# Fitting an antibody to Coenzyme PQQ synthesis D

Let's begin with the surface our binder covers: two helical stretches and the loop between them, where aspartates and a glutamate lie among asparagines and a few aromatic rings. It belongs to Coenzyme PQQ synthesis D from Thermodesulfobacteriota, and the binder is an antibody Fv.

Here is the target, possibly one domain of the full protein: MQQPQSKADALCAVPVPMPGIRATVSDQGLVRISHPATLKPWLARLLPASVALPLRTLELDAMGTFVWNNIDGTATVDDLAHQVAEHYSCLPAEAQQAVAMFIRQLGQRGILGLR

And here is the starting design: VH: DVQLQESGPSLVKPSQTLSLTCSVTGDSITQGRWSWIRKFPGNRLEYMGYVQGNGEPYYNPSLKSRISITRDTSKNQYYLDLNSVTTEDTATYYCANLRRGYWGQGTLVTVSA VL: DIVLTQSPATLSVTPGNSVSLSCRASQSVDHYLHWYQQKSHESPRLLIKAANTLESGIPSRFSGSGSGTDFTLSINSVETEDFGMYFCQQSGSLPYTFGGGTKLEIK

Co-folded model of the target and the binder:
């Protein structure tokens, strides 16, 4: 099993912005994302469900900004990695790892979901 | 539904600039790659280039000194300018988003004295 | 530029029979090979993306296979509405390029 099907399935996933996520562009051309703070599960149990969480701002670096600008609701992880490899002239495997890590990090912040 | 529509002159004289507009409805051009493709007589297709939602372009090296692709996000339009045309630039011009499978209906531009 | 060579140039088929169309790339495009149909006076219609993924709304009689440099579009039980031009397009390397096309016509 040198090429598991679950890896191929992960590349077919489509990142999409979660509802309520807003993005702006800084003076330097980098994307800034406003998202609700996320709480650890045990801390969330201590708060009433009606408590509004404060907004956090995440500024993306140049590669993250490039990937974000190509997330269009239909691009797969594989599509985005290929675009990174093209743009930065890097190895396909390096691009896949970088994009997968970026998508995972944004998923952990509740910024992206996978379809 | 997403629609792409080309507009511009159907006849251009040699040495002039060919200028076309793609009007996009049903989706925002702020994300993705928005392309121009042309089909020559005889069914040969050529990828001309794209502009990204953030304004950064790519141009086919075969056209690089003559081509400009720009966009106006407030109008949700993007544009093709092709300088110094010759009769060899006669073709049907399409605007497209290839990854999403969107194509305009195409516009025939004839370059003739 | 990556050259895509399609064969045959013309394919005559009786409706109900199955056919395969070939696209060969001058260098590897991995799975970044797409198939389009274009009928007279219409815009290209995406059929298959990424070598083997059927586009939404496309009949299941269409299928794609291959990777690297050799790709095939298969049509099981050709129907009268399937006649027209078919071409492949690669997005593995810029500039993107198109094949010369295969004309599918009634025998």
């Amino acid at each position: 099993m040198q090429q598991p099907q679950s890896k191929a399935d992960a590349l077919c996933a489509v990142p999409v912005p979660m509802p309520g996520i807003r993005a702006t562009v800084s003076d330097q051309g980098l994307v800034r994302i406003s998202h609700p703070a996320t709480l650890k599960p045990w801390l969330a149990r201590l708060l009433p469900a009606s408590v509004a969480l404060p907004l956090r701002t995440l500024e993306l670096d140049a590669m993250g900004t490039f990937v974000w600008n190509n997330i269009d609701g239909t691009a797969t992880v594989d599509d985005l990695a290929h675009q990174v490899a093209e743009h930065y002239s890097c190895l396909p495997a390096e691009a896949q790892q970088a994009v997968a890590m970026f998508i995972r990090q944004l998923g952990q912040r509740g910024i992206l979901g996978l379809r | 539904d997403v629609q792409l529509q080309e507009s511009g002159p159907s006849l251009v004289k040699p040495s002039q600039t060919l200028s076309l507009t793609c009007s996009v409805t049903g989706d925002s051009i702020t994300q993705g790659r928005w392309s121009w493709i042309r089909k020559f007589p005889g069914n040969r297709l050529e990828y001309m280039g794209y502009v990204q939602g953030n304004g950064e372009p790519y141009y086919n090296p075969s056209l690089k000194s003559r081509i400009s692709i720009t966009r106006d996000t407030s109008k949700n339009q993007y544009y093709l300018d092709l300088n110094s045309v010759t009769t060899e630039d006669t073709a049907t011009y399409y605007c497209a988003n290839l990854r999403r499978g969107y194509w305009g209906q195409g516009t025939l531009v004839t370059v003739s004295a | 530029d990556i050259v895509l060579t399609q064969s045959p140039a013309t394919l005559s088929v009786t409706p109900g029979n199955s056919v395969s169309l070939s696209c060969r790339a001058s260098q590897s495009v991995d799975h970044y090979l797409h198939w389009y149909q274009q009928k007279s006076h219409e815009s290209p219609r995406l059929l298959i993306k990424a070598a083997n993924t059927l586009e939404s709304g496309i009949p299941s009689r269409f299928s794609g296979s291959g990777s690297g440099t050799d790709f095939t579009l298969s049509i099981n039980s050709v129907e009268t509405e399937d006649f027209g031009m078919y071409f492949c397009q690669q997005s593995g390397s810029l500039p993107y390029t198109f094949g010369g096309g295969t004309k599918l016509e009634i025998k």

Nothing here has been assayed; every structure and every effect on binding is a model's prediction. Binder residues carry VH or VL and are numbered sequentially along each chain, without an antibody numbering scheme. Unprefixed residues are the target's.

At the start, VH Gln31 and VH Arg99 meet the target around its loop, VH Arg33 and VL Leu94 reach Glu86, and VL His31 and VL Tyr32 hydrogen-bond to Asp78. Each mutant is built on, and compared with, the best design so far, which I'll call the incumbent.

## VH Arg99 to Lys

Changing VH Arg99 to Lys is predicted to destabilize the complex greatly. This CDR-H3 arginine forms salt bridges with Asp72 and Asp79, hydrogen-bonds to Thr74 and rests against Ala75. With lysine, the model cannot place the antibody reliably. The charge is unchanged, so I infer that shape matters: a broad guanidinium group can engage more partners than a single amine.

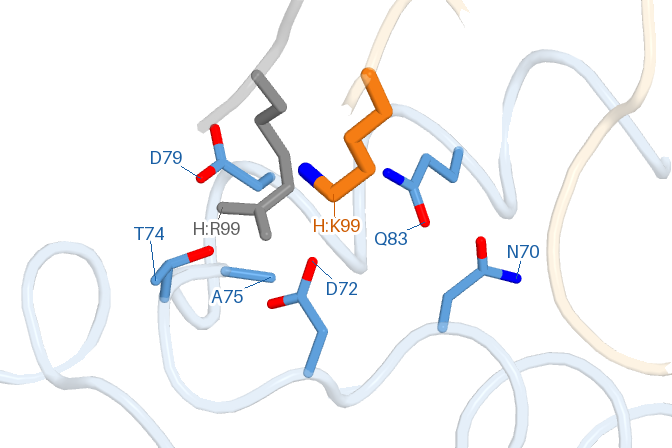
VH Arg99 (gray) to Lys (orange), with target residues in blue, including Asp72, Thr74 and Asp79. Throughout, dashed lines are the polar contacts of just the one model drawn; the description keeps to bonds found in a majority of the models.

## VH Gln52 to Ile, VH Arg99 to Tyr, VL Tyr32 to Gly

Combine VH Gln52 to Ile, VH Arg99 to Tyr and VL Tyr32 to Gly, and predicted affinity falls steeply. No dependable pose emerges. Tyrosine cannot make the arginine's salt bridges, and glycine has no side chain to offer Asp78 or His82. VH Gln52 only grazes Phe66 and Asn70, so it has less to lose, but we cannot divide the blame.

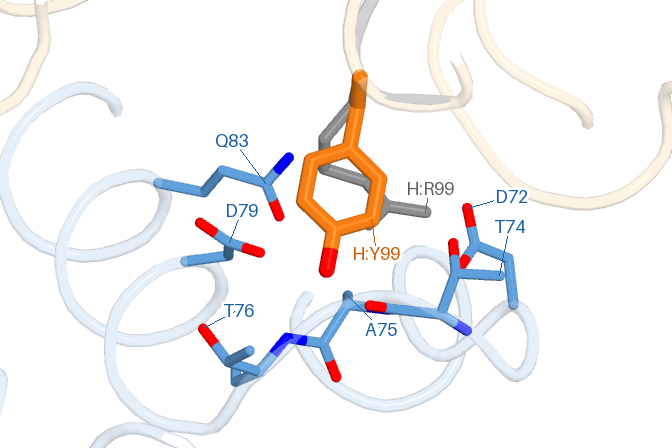
VH Arg99 to Tyr, overlaid on the incumbent's pose near Asp72, Thr74 and Asp79.

## VH Arg33 to Lys, VH Glu56 to Gln, VL Tyr32 to Arg

With VH Arg33 to Lys, VH Glu56 to Gln and VL Tyr32 to Arg, predicted affinity is essentially unchanged, and the incumbent stays. VH Lys33 gives up the Glu86 salt bridge and hydrogen-bonds to Qln83's side of the site instead, meeting Gln83 where arginine only packed against it. VL Arg32 still leans on His82, and now holds Asp78 by a salt bridge and a bond to its backbone. VH Gln56 brushes His87 as before. Elsewhere, a backbone bond to Glu86 appears, while one to His82 and some packing on Asp72 disappear. Gains and losses plausibly cancel.

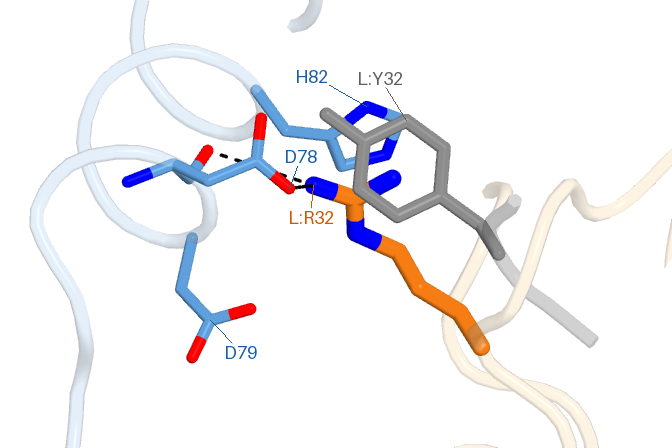
VL Tyr32 to Arg, beside Asp78, Asp79 and His82.

## VL Tyr32 to His

VL Tyr32 to His is expected to reduce affinity sharply. The CDR-L1 tyrosine hydrogen-bonds to Asp78 while lying against His82; the mutant's placement is uncertain. Histidine may be too short to do both jobs, which tyrosine and arginine each manage.

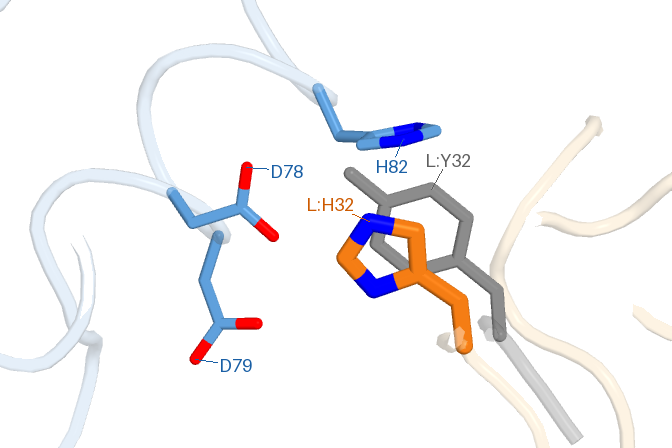
VL Tyr32 to His, with Asp78, Asp79 and His82.

## VH Gln31 to Thr

The mutant taking VH Gln31 to Thr underperforms in silico. From CDR-H1, glutamine hydrogen-bonds to the backbone of Trp68 and Ile71 and touches Asn69 and Asp72. Threonine yields no trustworthy pose. Perhaps it cannot reach those backbone groups, yet still brings a hydroxyl that needs a partner.

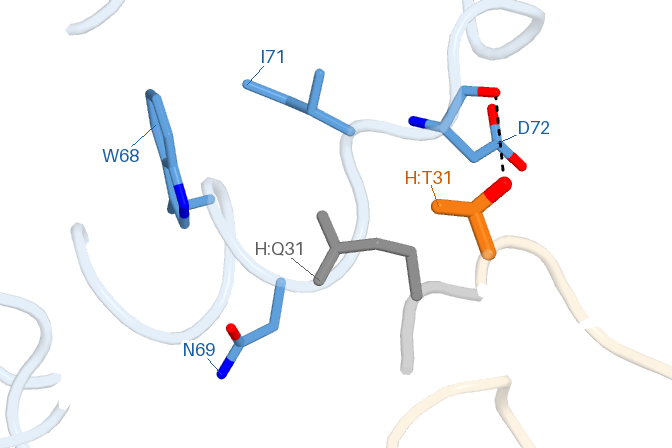
VH Gln31 to Thr, among Trp68, Asn69, Ile71 and Asp72.

## VH Asn54 to Asp, VH Arg99 to Lys, VL Tyr96 to His

Together, VH Asn54 to Asp, VH Arg99 to Lys and VL Tyr96 to His are predicted to destabilize the complex severely, leaving its geometry unresolved. VH Asn54 only skims Asn69, as VL Tyr96 does Glu86. Replacing the arginine between Asp72 and Asp79 is costly even alone, so it could suffice here.

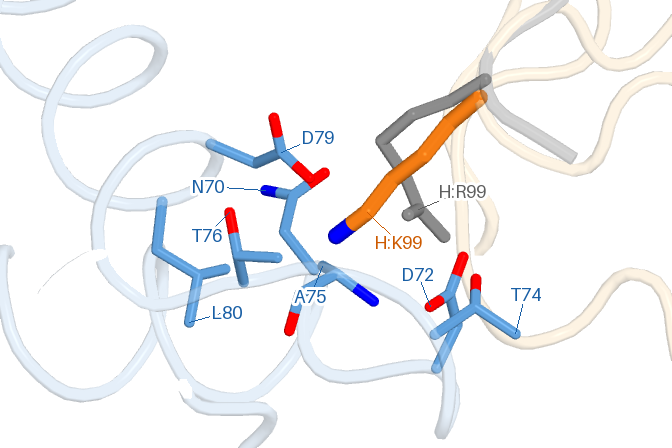
VH Arg99 to Lys, laid onto the incumbent's pose beside Asp72, Thr74 and Asp79.

## VH Glu56 to Lys

When we switch VH Glu56 to Lys, predicted affinity falls a long way, and the model settles on no pose. This CDR-H2 glutamate has only a glancing contact with His87, which doesn't explain the loss. Reversing the charge might have longer-range effects.

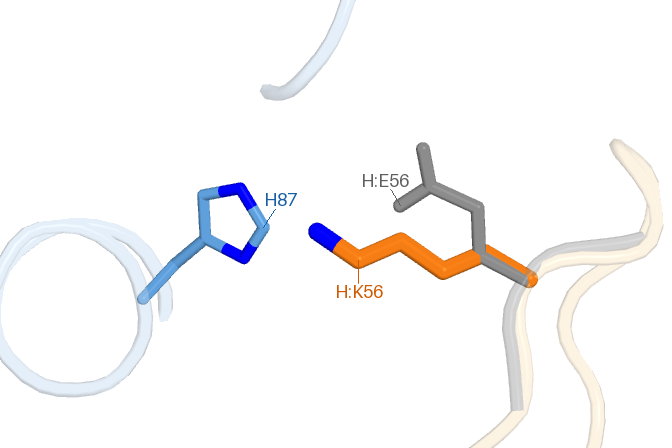
VH Glu56 to Lys, superimposed on the incumbent's pose near His87.

## VH Arg100 to His, VL Tyr32 to Asp, VL Leu94 to Phe

A mutant joining VH Arg100 to His, VL Tyr32 to Asp and VL Leu94 to Phe underperforms badly in silico. The original residues meet Thr74, the Asp78 and His82 pair, and Glu86, respectively; their replacements cannot be placed with confidence. A carboxylate facing Asp78 suggests repulsion, though no substitution is isolated.

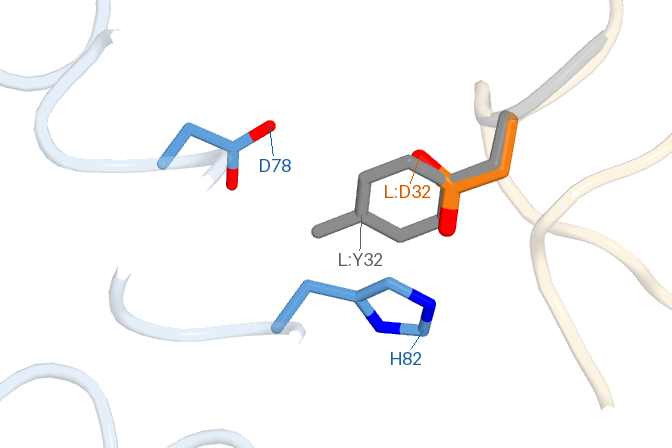
VL Tyr32 to Asp, overlaid on the incumbent's pose with Asp78 and His82.

## VH Gln31 to Val

Changing VH Gln31 to Val is predicted to stabilize the complex greatly, and this mutant becomes the incumbent. Glutamine's bonds to the Trp68 and Ile71 backbone are gone, and valine nestles against Asn70 and Asp72. Notice that even polar residues offer carbon surface for packing. A compact nonpolar group may use it at less cost in shed water and lost flexibility than glutamine pays. Threonine has nearly the same shape, but its hydroxyl may spoil that bargain.

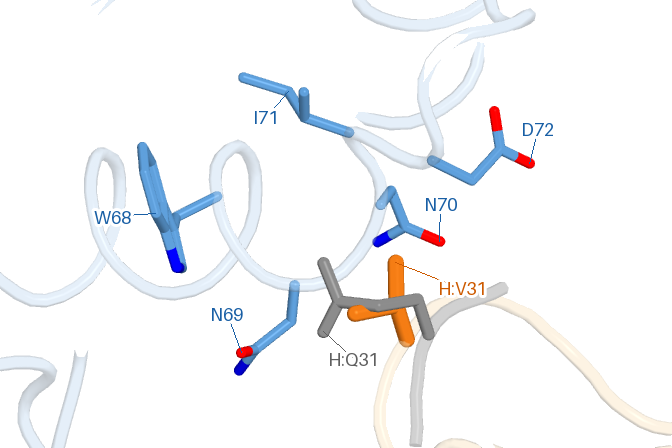
VH Gln31 to Val, against the target stretch from Trp68 to Asp72.

## VH Val31 to Arg, VH Arg33 to Lys, VL Tyr32 to Arg

VH Val31 to Arg, VH Arg33 to Lys and VL Tyr32 to Arg are jointly expected to reduce affinity drastically. The binding mode becomes unclear. We have seen the latter two tolerated in another combination, so I suspect the long, charged arginine where valine meets Asn70 and Asp72, although the backgrounds differ.

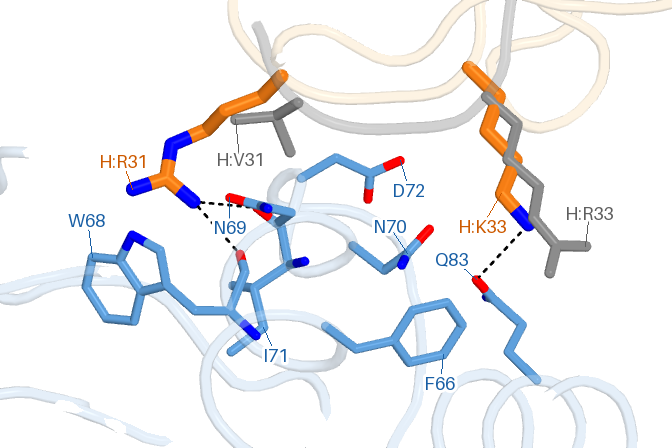
VH Val31 to Arg and VH Arg33 to Lys, near Phe66, Asn70, Asp72 and Gln83.

## VH Arg33 to Asn

Take VH Arg33 to Asn, and predicted affinity falls sharply, with no reliable structure to inspect. This CDR-H1 arginine lies along Gln83 and pairs with Glu86. Short, neutral asparagine probably reaches neither, whereas lysine at least keeps the charge and reaches Gln83.

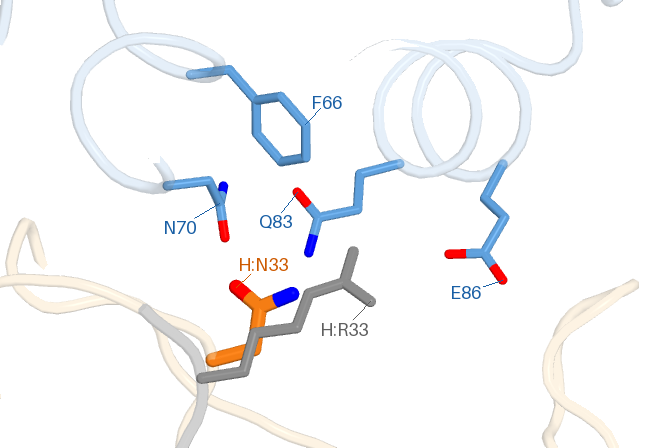
VH Arg33 to Asn, with Phe66, Asn70, Gln83 and Glu86.

## VH Gln52 to Tyr

VH Gln52 to Tyr is expected to enhance affinity, and we carry it forward alongside VH Val31. In the incumbent, this CDR-H2 glutamine hydrogen-bonds to Asn70. Tyrosine keeps such a bond and adds packing against Phe66 and Asn70, so the ring seems to supply surface without sacrificing a polar partner. The neighbors adjust too: VH Val31 picks up Ile71, VH Arg100 touches Thr74, and VH Arg99 moves a hydrogen bond from Thr74 to Gln83.

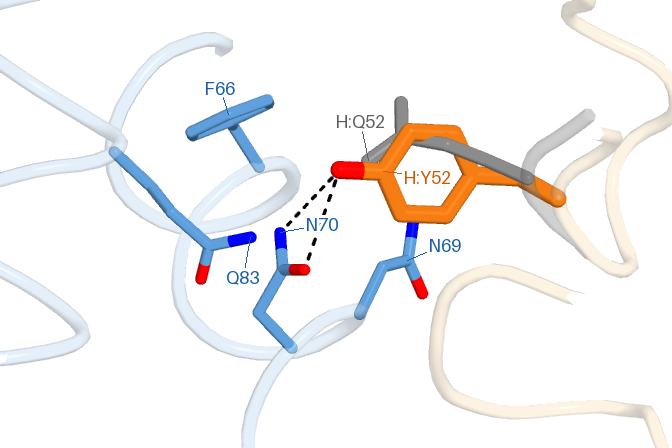
VH Gln52 to Tyr, beside Phe66, Asn69, Asn70 and Gln83.

## VH Val31 to Thr

Now VH Val31 to Thr is predicted to destabilize the complex heavily. Valine sits against Asn70, Ile71 and Asp72; threonine leaves the pose in doubt. Because we have simply exchanged a methyl for a hydroxyl, this is good evidence that a short side chain here should be nonpolar.

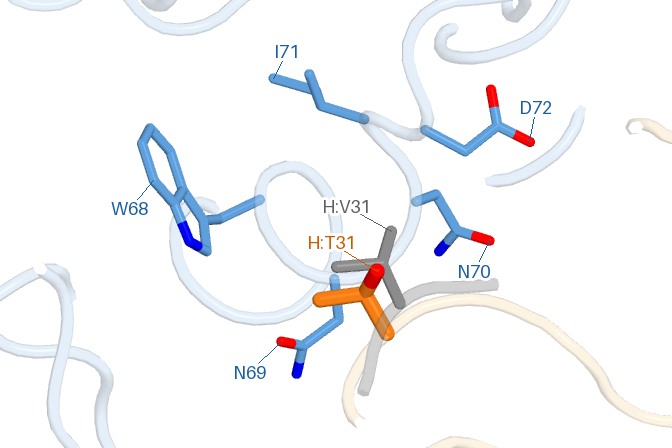
VH Val31 to Thr, laid onto the incumbent's pose along Trp68 to Asp72.

## VL Leu94 to Ile

The mutant taking VL Leu94 to Ile underperforms by a wide margin in silico. Both side chains touch Glu86 from CDR-L3, so that contact offers no explanation. The antibody does shift on the target, perhaps because isoleucine branches closer to the backbone.

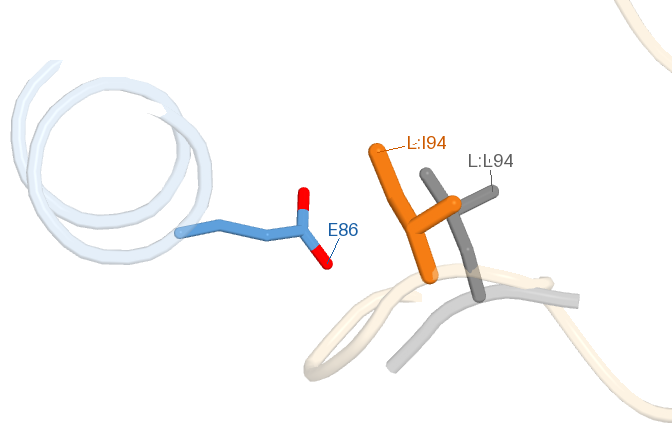
VL Leu94 to Ile, next to Glu86.

## VH Arg33 to Val

With VH Arg33 to Val, predicted affinity falls steeply, and no convincing arrangement is found. Valine cannot replace the salt bridge to Glu86. As with asparagine, the likely problem is losing length and charge together.

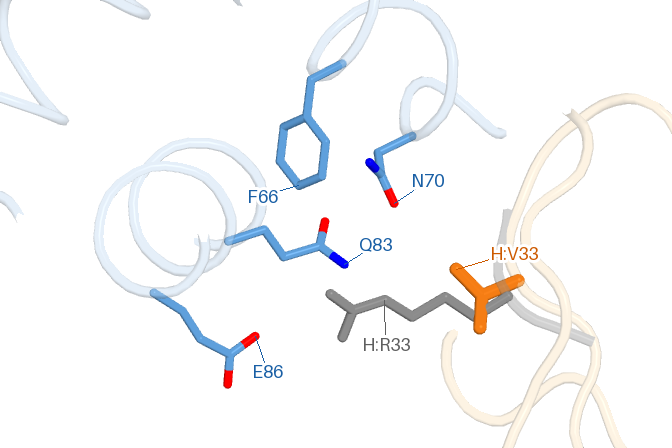
VH Arg33 to Val, superimposed on the incumbent's pose near Gln83 and Glu86.

## VH Arg33 to Val, VL Tyr32 to His, VL Gly92 to Val

Combining VH Arg33 to Val, VL Tyr32 to His and VL Gly92 to Val is expected to reduce affinity severely, and the pose is undetermined. The first two, facing Glu86 and Asp78, are each damaging alone. Valine might also disturb the backbone hydrogen bond from VL Gly92 to His82, but we cannot tell.

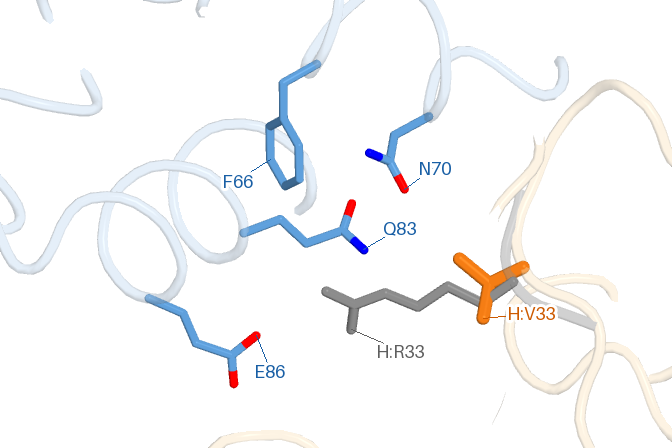
VH Arg33 to Val, overlaid on the incumbent's pose with Phe66, Asn70, Gln83 and Glu86.

## VH Asn54 to Asp

VH Asn54 to Asp is predicted to destabilize the complex greatly. Asparagine brushes Asn69, while aspartate makes no lasting target contact. More telling, VH Tyr52 loses both its bond and its packing with Asn70, and VH Val31 lets go of Ile71. New contacts from VH Arg99 to Thr74 and VL Tyr96 to Glu86 evidently don't compensate. The added charge may be unsettling its neighbors.

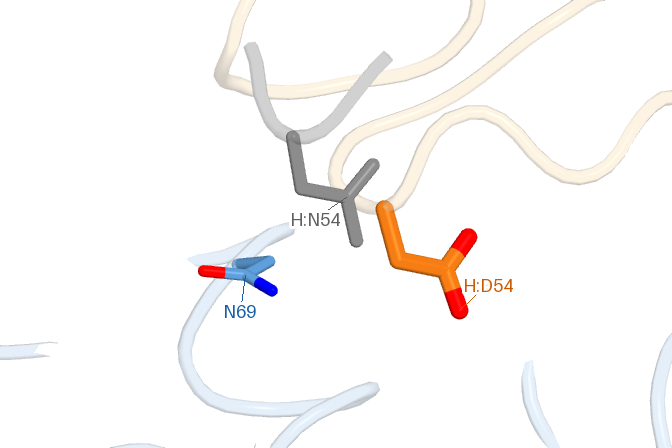
VH Asn54 to Asp, shown with Asn69.

## VH Thr30 to Asp, VH Val31 to Ile, VL Tyr32 to Arg

Combine VH Thr30 to Asp, VH Val31 to Ile and VL Tyr32 to Arg, and predicted affinity rises, giving us a new incumbent. VH Asp30 grazes Asn69, where threonine had no consistent contact. VH Ile31 keeps Asp72 but trades Asn70 and Ile71 for Trp68 and Asn69. VL Arg32 turns the hydrogen bond with Asp78 into a salt bridge and stays against His82.

There is a price: VH Arg99 loses its Asp79 salt bridge, VH Arg100 leaves Thr74, and VL Ser91 loses its backbone bond to His82. The larger nonpolar group and the new charge pair may outweigh this, but no single substitution can claim the gain.

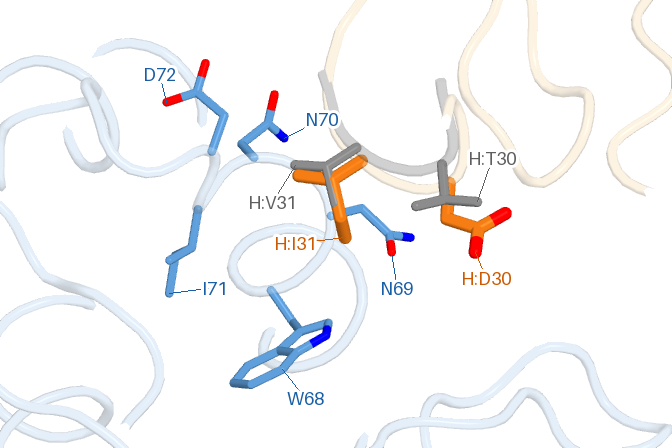
VH Val31 to Ile and VH Thr30 to Asp, along the target stretch from Trp68 to Asp72.

## The design with VH Asp30, VH Ile31, VH Tyr52 and VL Arg32

That mutant is the best overall, and it far outperforms the starting design in silico, with a confidently modelled interface. It carries VH Thr30 to Asp, VH Gln31 to Ile, VH Gln52 to Tyr and VL Tyr32 to Arg.

Here is its sequence: VH: DVQLQESGPSLVKPSQTLSLTCSVTGDSIDIGRWSWIRKFPGNRLEYMGYVYGNGEPYYNPSLKSRISITRDTSKNQYYLDLNSVTTEDTATYYCANLRRGYWGQGTLVTVSA VL: DIVLTQSPATLSVTPGNSVSLSCRASQSVDHRLHWYQQKSHESPRLLIKAANTLESGIPSRFSGSGSGTDFTLSINSVETEDFGMYFCQQSGSLPYTFGGGTKLEIK

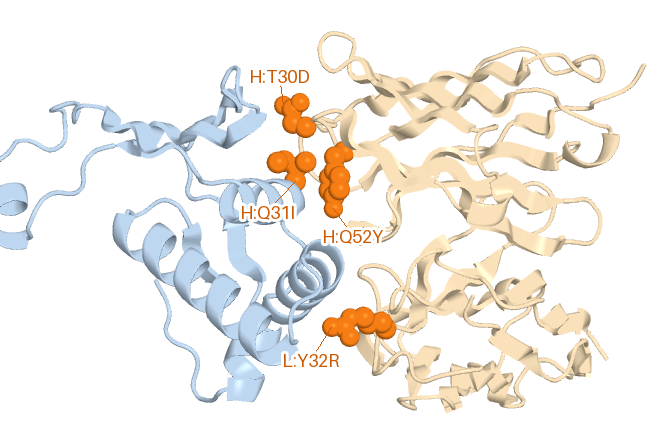
The whole final complex, with the target pale blue, the binder pale orange and side chains that differ from the start as orange spheres.

So what does this target want? The predictions favor long, positive side chains facing its carboxylates: VH Arg99 at Asp72, VH Arg33 at Glu86 and VL Arg32 at Asp78, where tyrosine also serves. Along Phe66 to Asp72 they favor packing, from valine or isoleucine at VH 31 and tyrosine at VH 52. Supporting these are backbone hydrogen bonds from VH Gly32 to Asn69 and VL Gly92 to His82, with VL His31 bonding to Asp78, VH Arg100 against Asp72 and VL Leu94 against Glu86.

The predictions disfavor short side chains at VH 33 and VL 32, threonine at VH 31, and the peripheral charge changes VH Asn54 to Asp and VH Glu56 to Lys. They also warn us about substitutions that look conservative: lysine at VH 99 and isoleucine at VL 94 each cost a great deal of predicted affinity.